User: One site asks a binder to satisfy greasy, acidic and basic patches side by side. What does that demand of a small helical protein? The target is a GNAT family N-acetyltransferase from Gammaproteobacteria, and the binder is a 91-residue minibinder.
Target sequence: MKIETAQQTDLANIQALVADTSEHDVLPLLSEEGRQVYQEHVVGSLASTLDPKTYVSIKAELDGQLVGYASLRDGNYLTHLFVSKSSQGSGLGKALLKALLSGTENEQVTLRSSINAVSFYQKHGFVATGPEDQVHGIRFVPMSWSSNNA
Starting binder sequence: SEGEEEEENLSPEQRRRRARRMAEAMIGIIVYYLVTGGGPGLSDEEKERLKELADRLEKEEVTEEEILEEMENLPPELREAFEKVLRRMDQ

Advisor: It demands different chemistry on different faces. The target offers a helix carrying Glu33, Val37, Tyr38, Glu40, His41 and Val42, beside strands and a loop with Arg73, Arg112, Asp133, Val135, His136 and Ile138. In the starting model, binder helix 1 supplies most of the contact: Ile27, Ile29, Val31, Tyr32 and Val35 cover greasy or aromatic surface, while Arg21 pairs with target Glu33. Binder Lys51 on helix 2 pairs with target Asp133, and binder Arg88 on helix 4 with target Glu40. All structures and outcomes here are computed, not measured, so real binding could turn out differently.

User: Trial 1 makes V85I and R88E, both on binder helix 4. What happens?

Advisor: The pair is a far poorer predicted binder than the starting design, which stays the best design so far. Before the change, Val85 rests against target Val37 and Arg88 forms a salt bridge with target Glu40. Afterward the model gives no trustworthy placement, so the new contacts can't be read. A likely contributor is R88E, which sets a negative charge toward a negative target residue, but the trial doesn't separate the two substitutions.

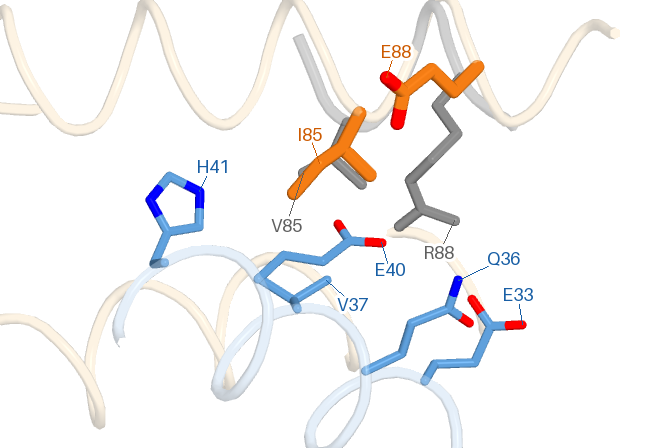
Close-up of V85I and R88E, with old side chains gray, new ones orange, and the target's Glu33, Gln36, Val37, Glu40 and His41 blue. Each close-up shows one of several predicted models, with close polar atoms joined by dashes; some don't hold up in repeat predictions, and the text doesn't count them.

User: Trial 2 takes the starting design and makes G28N on helix 1, E58D on helix 2, and A81G and R88K on helix 4. Better or worse?

Advisor: This set is predicted to bind much worse, and none of it is kept. Gly28 lies close to target Gly34, Val37 and Tyr38 with only slight contact; Glu58 touches target His136, and Ala81 touches target His41. The variant has no reliable modelled pose. Asparagine may simply be too large where glycine sits so near the target helix. R88K keeps the positive charge, so loss of charge can't be the explanation there.

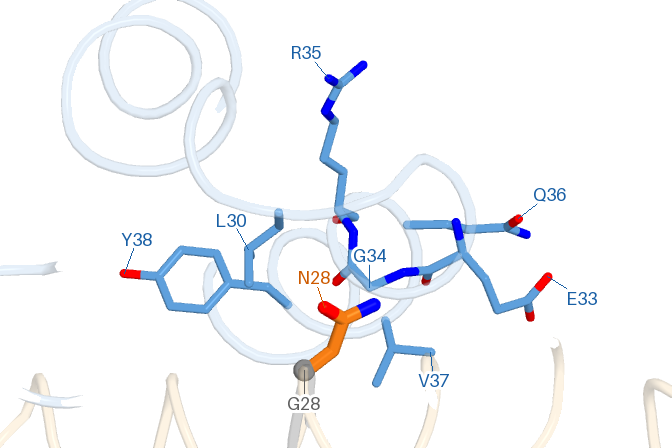
Close-up of G28N laid onto the earlier design's pose, with target Leu30, Glu33, Gly34, Arg35, Gln36, Val37 and Tyr38.

User: Trial 3 combines T36H on helix 1 with E58A on helix 2. How does it compare?

Advisor: It is a better predicted binder, a plain gain, and both substitutions carry forward. Thr36 had only marginal contact with target Tyr38, Tyr77 and Arg112. His36 lies against target Tyr38 and Val42 and hydrogen-bonds to Tyr38. Meanwhile, Ala58 gives up most of the earlier contact with target His136. The larger aromatic ring at 36 probably helps, though the two changes were never tested apart.

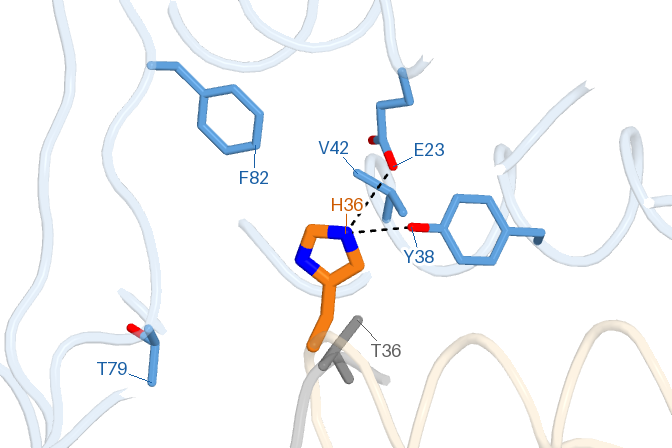
Close-up of T36H, with target Glu23, Tyr38, Val42, Thr79 and Phe82.

User: Trial 4 builds on that with I27S, G28I and H36N on helix 1, plus A58K on helix 2. What is the verdict?

Advisor: The combination is computed to be strongly unfavorable, so the best design so far is unchanged. Ile27 had covered target His136, and His36 had held target Tyr38 and Val42. No dependable pose emerges with the new side chains. Extra bulk at position 28, close to the target helix, is one plausible cause; four simultaneous changes prevent a firmer assignment.

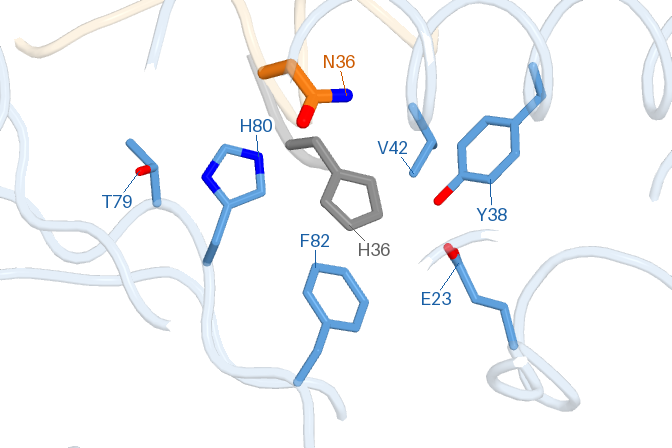
Close-up of H36N laid onto the earlier design's pose, with target Glu23, Tyr38, Val42, Thr79, His80 and Phe82.

User: Trial 5 makes Q14E, Y32F and G37Q on helix 1 and L78I on helix 4. Does the balance shift?

Advisor: Yes: this is superior by the score, again by a plain margin, and all four substitutions are kept. Phe32 still lies against target Tyr38, His41, Val42 and Ser45, but without the hydroxyl group it loses the hydrogen bond to Ser45. Gln37 now makes a hydrogen bond to target Arg73 through its backbone, not its side chain. Nearby, binder Val35 gains contact with target Val135, and Pro40 with target Arg73, while Ala81 lets go of target His41. Positions 14 and 78 have no steady target contact before or after. Phenylalanine plausibly suits this mostly greasy pocket, but the gain belongs to the group.

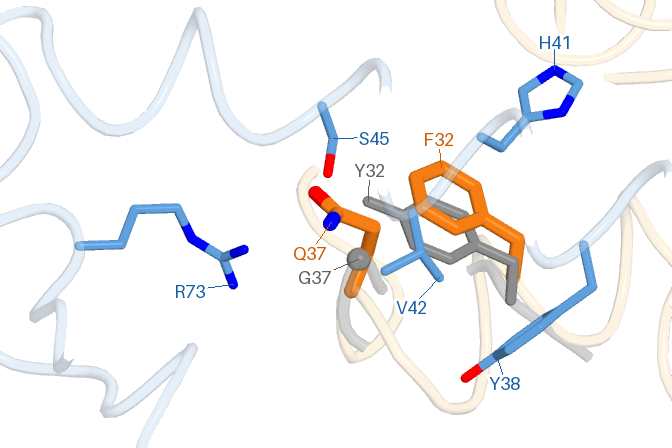
Close-up of Y32F and G37Q, with target Tyr38, His41, Val42, Ser45 and Arg73.

User: Trial 6 adds A25S and V35E on helix 1, and R88K and M89F on helix 4, to the best design so far. What do the predictions say?

Advisor: They show a large loss, and the additions are dropped. Val35 had been packed against target Val135 and Ile138, while Ala25 and Met89 had only light contact near target Glu33. The variant yields no pose worth reading. V35E would put a charge against two greasy target residues, a reasonable suspect, though not one this trial isolates.

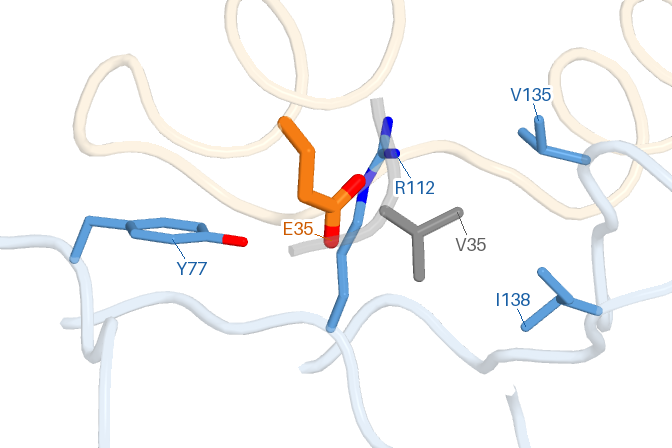
Close-up of V35E laid onto the earlier design's pose, with target Tyr77, Arg112, Val135 and Ile138.

User: Trial 7 tries E24P and F32Y on helix 1, P40Q in the following loop, and A58N on helix 2. How does that fare?

Advisor: It is a much poorer predicted binder, and the best design so far stands. Tyr32 regains the hydrogen bond to target Ser45 but keeps packing only against Val42. Pro24 loses the hydrogen bond that Glu24 made to target Ser31. Gln40 moves from target Arg73 to Tyr77, and Asn58 gains contact with target His136. The modelled pose also shifts, breaking the salt bridge between binder Arg21 and target Glu33. The regained hydrogen bond apparently doesn't repay those losses.

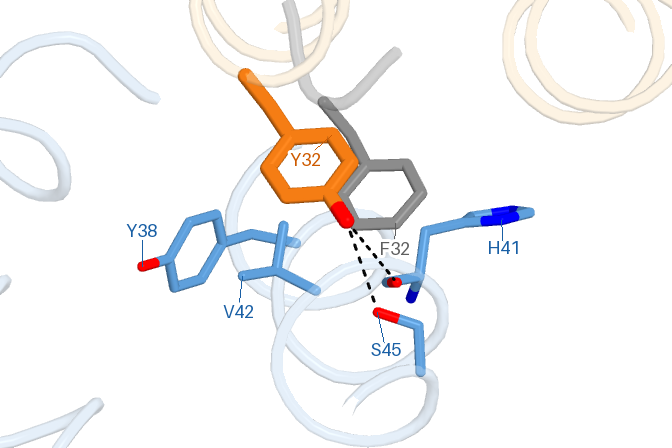
Close-up of F32Y, with target Tyr38, His41, Val42 and Ser45.

User: Trial 8 puts tyrosine at two helix 1 positions, V31Y and H36Y. Is more aromatic surface useful?

Advisor: Not here: the pair is predicted to bind far worse and isn't carried forward. Yet Tyr31 keeps the contacts with target Tyr38, His136 and Ile138, adds Val135, and hydrogen-bonds to His136. Tyr36 keeps target Tyr38 and Val42 and the hydrogen bond to His80 that His36 makes in the current best design. Elsewhere, binder Ile27 loses target His136 and Gln37 loses its backbone bond to Arg73. These contacts don't fully explain so large a drop.

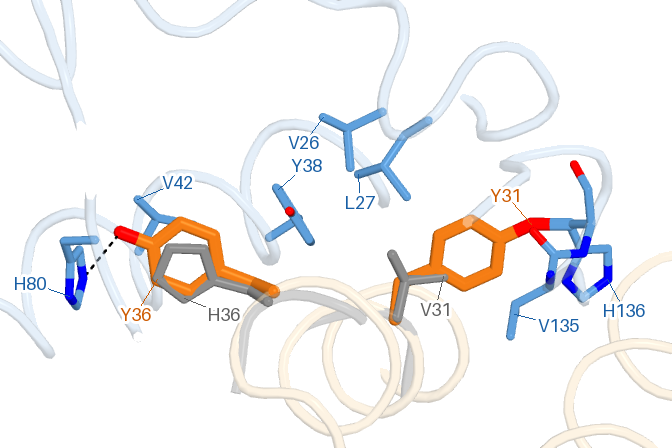
Close-up of V31Y and H36Y, with target Val26, Leu27, Tyr38, Val42, His80, Val135 and His136.

User: Trial 9 changes helix 1 with I27R, L34H and Q37N, and helix 2 with K51E. What is the result?

Advisor: It is inferior by the score, by a wide margin, so the best design so far keeps its place. Arg27 still touches target His136 and adds hydrogen bonds, and His34 retains both the backbone bond to Arg112 and contact with Val135. Asn37, however, loses the backbone bond to target Arg73. Glu51 still touches target Val135 but loses the salt bridge that Lys51 made with Asp133. Reversing that charge beside an acidic residue is the clearest liability, though not a proven sole cause.

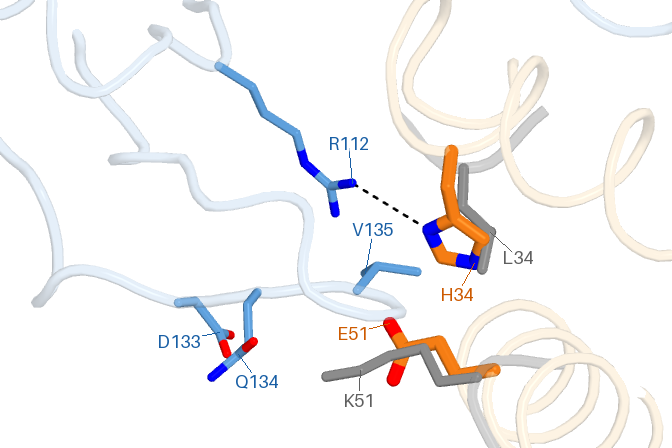
Close-up of K51E and L34H, with target Arg112, Asp133, Gln134 and Val135.

User: Trial 10 returns to helix 1 with V31T and H36L. What do these do?

Advisor: Together they are computed to be highly unfavorable, and neither is retained. Thr31 keeps target Tyr38 but loses His136 and Ile138. Leu36 keeps target Val42 but loses Tyr38 and the hydrogen bond to His80. Leucine is greasy but has neither an aromatic ring nor a polar group, which may be why it can't replace histidine here.

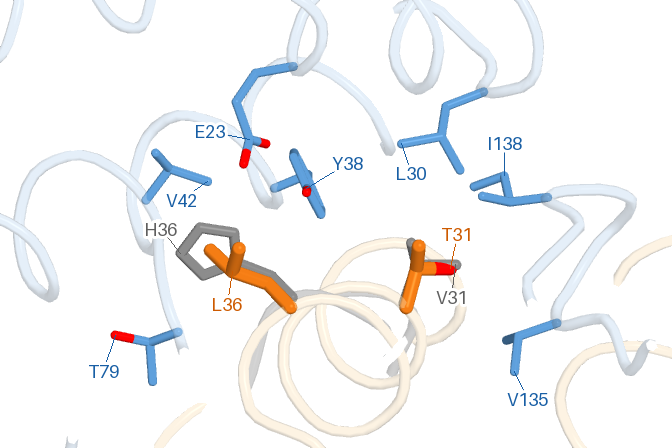
Close-up of V31T and H36L, with target Glu23, Leu30, Tyr38, Val42, Thr79, Val135 and Ile138.

User: Trial 11 enlarges two helix 1 side chains, with V31L and V35Y. Does the site accept them?

Advisor: The predictions say no: there is a large loss, and both are discarded. Leu31 leaves target Tyr38, His136 and Ile138 for Val26. Tyr35 keeps Ile138, swaps Val135 for Ser114, and its side chain hydrogen-bonds to the backbone of target Arg139. The whole pose is different, so the added size may be incompatible with the earlier fit.

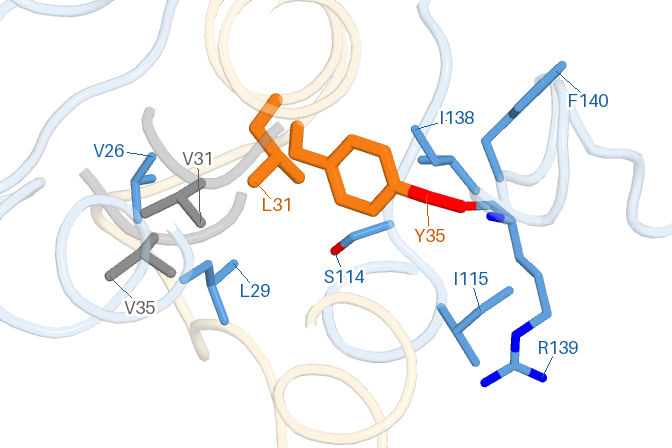
Close-up of V31L and V35Y, with the old binder laid onto the new pose and target Val26, Leu29, Ser114, Ile115, Ile138, Arg139 and Phe140.

User: Trial 12 makes V31W, L34Y and H36L on helix 1 and K51N on helix 2. Where does that land?

Advisor: Well below the best design so far, which remains in place; predicted binding is much worse. Val31 had fitted against target Tyr38, His136 and Ile138, and Lys51 had paired with target Asp133. The modelled arrangement is too uncertain to say what replaces them. K51N removes the positive charge facing that aspartate, a likely cost among several possible ones.

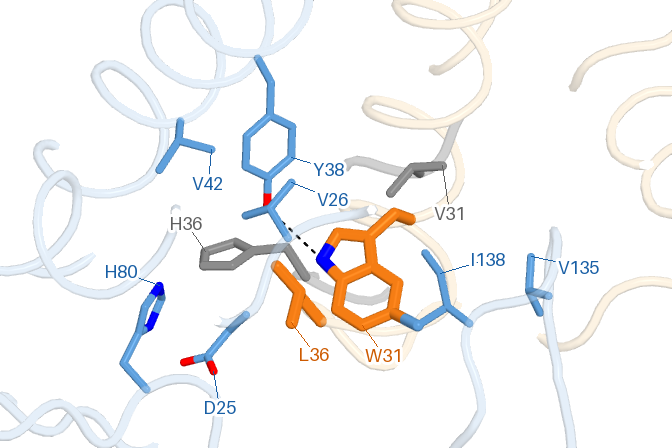
Close-up of V31W and H36L, with target Asp25, Val26, Tyr38, Val42, His80, Val135 and Ile138.

User: Trial 13 tests G28W and Q37D on helix 1 with R88N and M89T on helix 4. What follows?

Advisor: A far poorer predicted binder follows, and the set is rejected. Gly28 sits near target Gly34, Val37 and Tyr38, and Arg88 pairs with target Glu40. The new pose can't be trusted. Tryptophan's bulk at 28 is a plausible problem, and R88N also removes a useful charge, but the effects aren't separated.

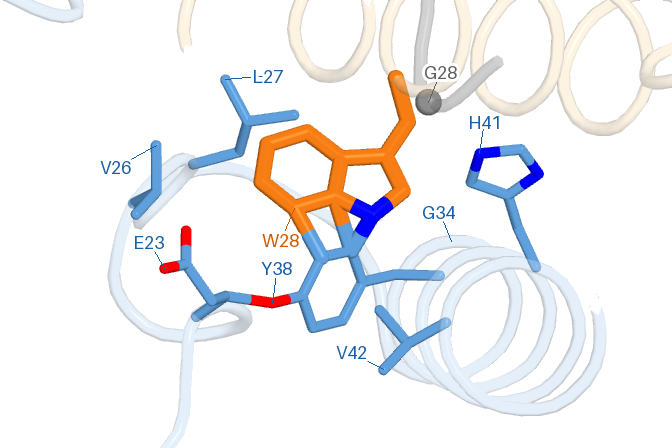
Close-up of G28W, with target Glu23, Val26, Leu27, Gly34, Tyr38, His41 and Val42.

User: Trial 14 makes I29L, V31K and F32Y on helix 1, and P40A in the loop. Gain or loss?

Advisor: A large predicted loss, leaving the best design so far untouched. Ile29 had covered target Val37 and His41, and Pro40 had touched target Arg73. The model finds no convincing pose for the variant. V31K brings a charge to a spot facing target Ile138 and Tyr38, which probably hurts, although three other changes came with it.

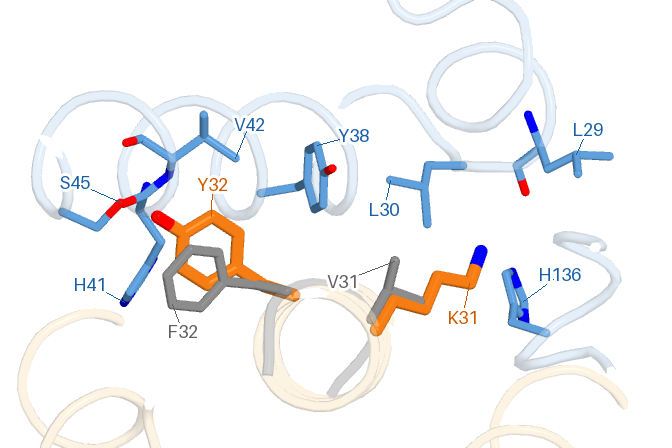
Close-up of F32Y and V31K laid onto the earlier design's pose, with target Leu29, Leu30, Tyr38, His41, Val42, Ser45 and His136.

User: Trial 15 changes two arginines: R21Y on helix 1 and R88K on helix 4. How do they score?

Advisor: They are predicted to bind much worse, and neither is adopted. Arg21 had paired with target Glu33, and Arg88 with target Glu40. No believable pose remains. Tyrosine can't supply the positive charge facing Glu33, a probable cost; lysine does keep its charge, so its share is unclear.

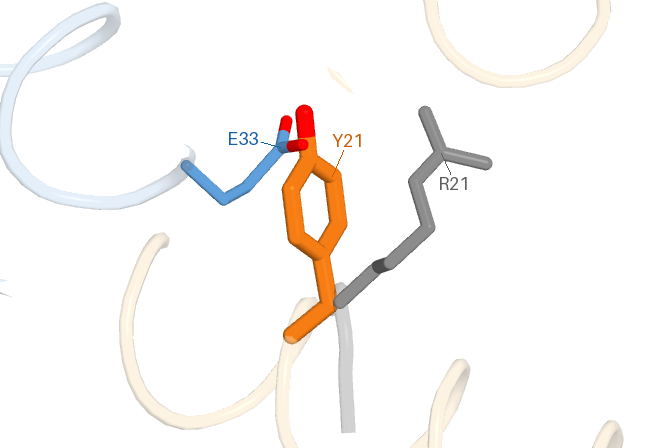
Close-up of R21Y laid onto the earlier design's pose, with target Glu33.

User: Which design ends up on top, and what does this target want from a binder?

Advisor: The overall best is the trial 5 design: the start plus T36H, E58A, Q14E, Y32F, G37Q and L78I. It is a far better predicted binder than the start, with a confidently modelled interface.
Final binder sequence: SEGEEEEENLSPEERRRRARRMAEAMIGIIVFYLVHQGGPGLSDEEKERLKELADRLAKEEVTEEEILEEMENLPPEIREAFEKVLRRMDQ

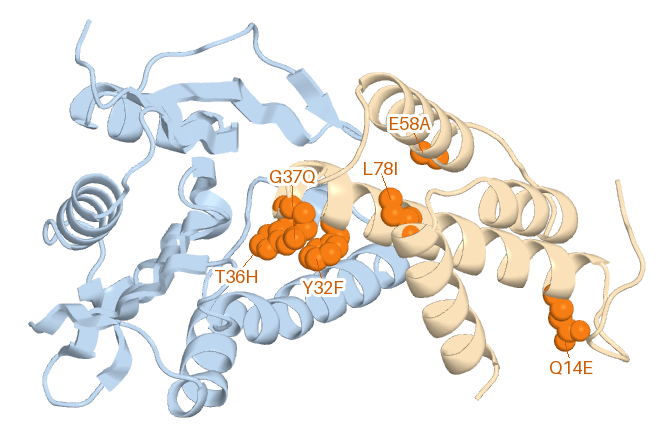
The whole final complex, with the target pale blue, the binder pale orange, and side chains that differ from the start shown as orange spheres.

The predictions favor a greasy stripe on binder helix 1: isoleucine at 27 and 29, valine at 31 and 35, phenylalanine at 32 and leucine at 34. Position 31 looks demanding, since threonine, lysine, leucine, tyrosine and tryptophan all appear only in losing sets. Histidine at 36 suits target Tyr38, Val42 and His80, while glycine at 28 is best left alone.

Around that stripe, the predictions favor positive charge opposite acid: arginine at 21 and 88, and lysine at 51. Glutamate at 24 serves target Ser31, and glutamine at 37 and proline at 40 sit by target Arg73. Avoid acidic side chains at 51 and 88, charge at 31 or 35, and bulk at 28. Most substitutions were tested in groups, so these are leanings, not isolated effects.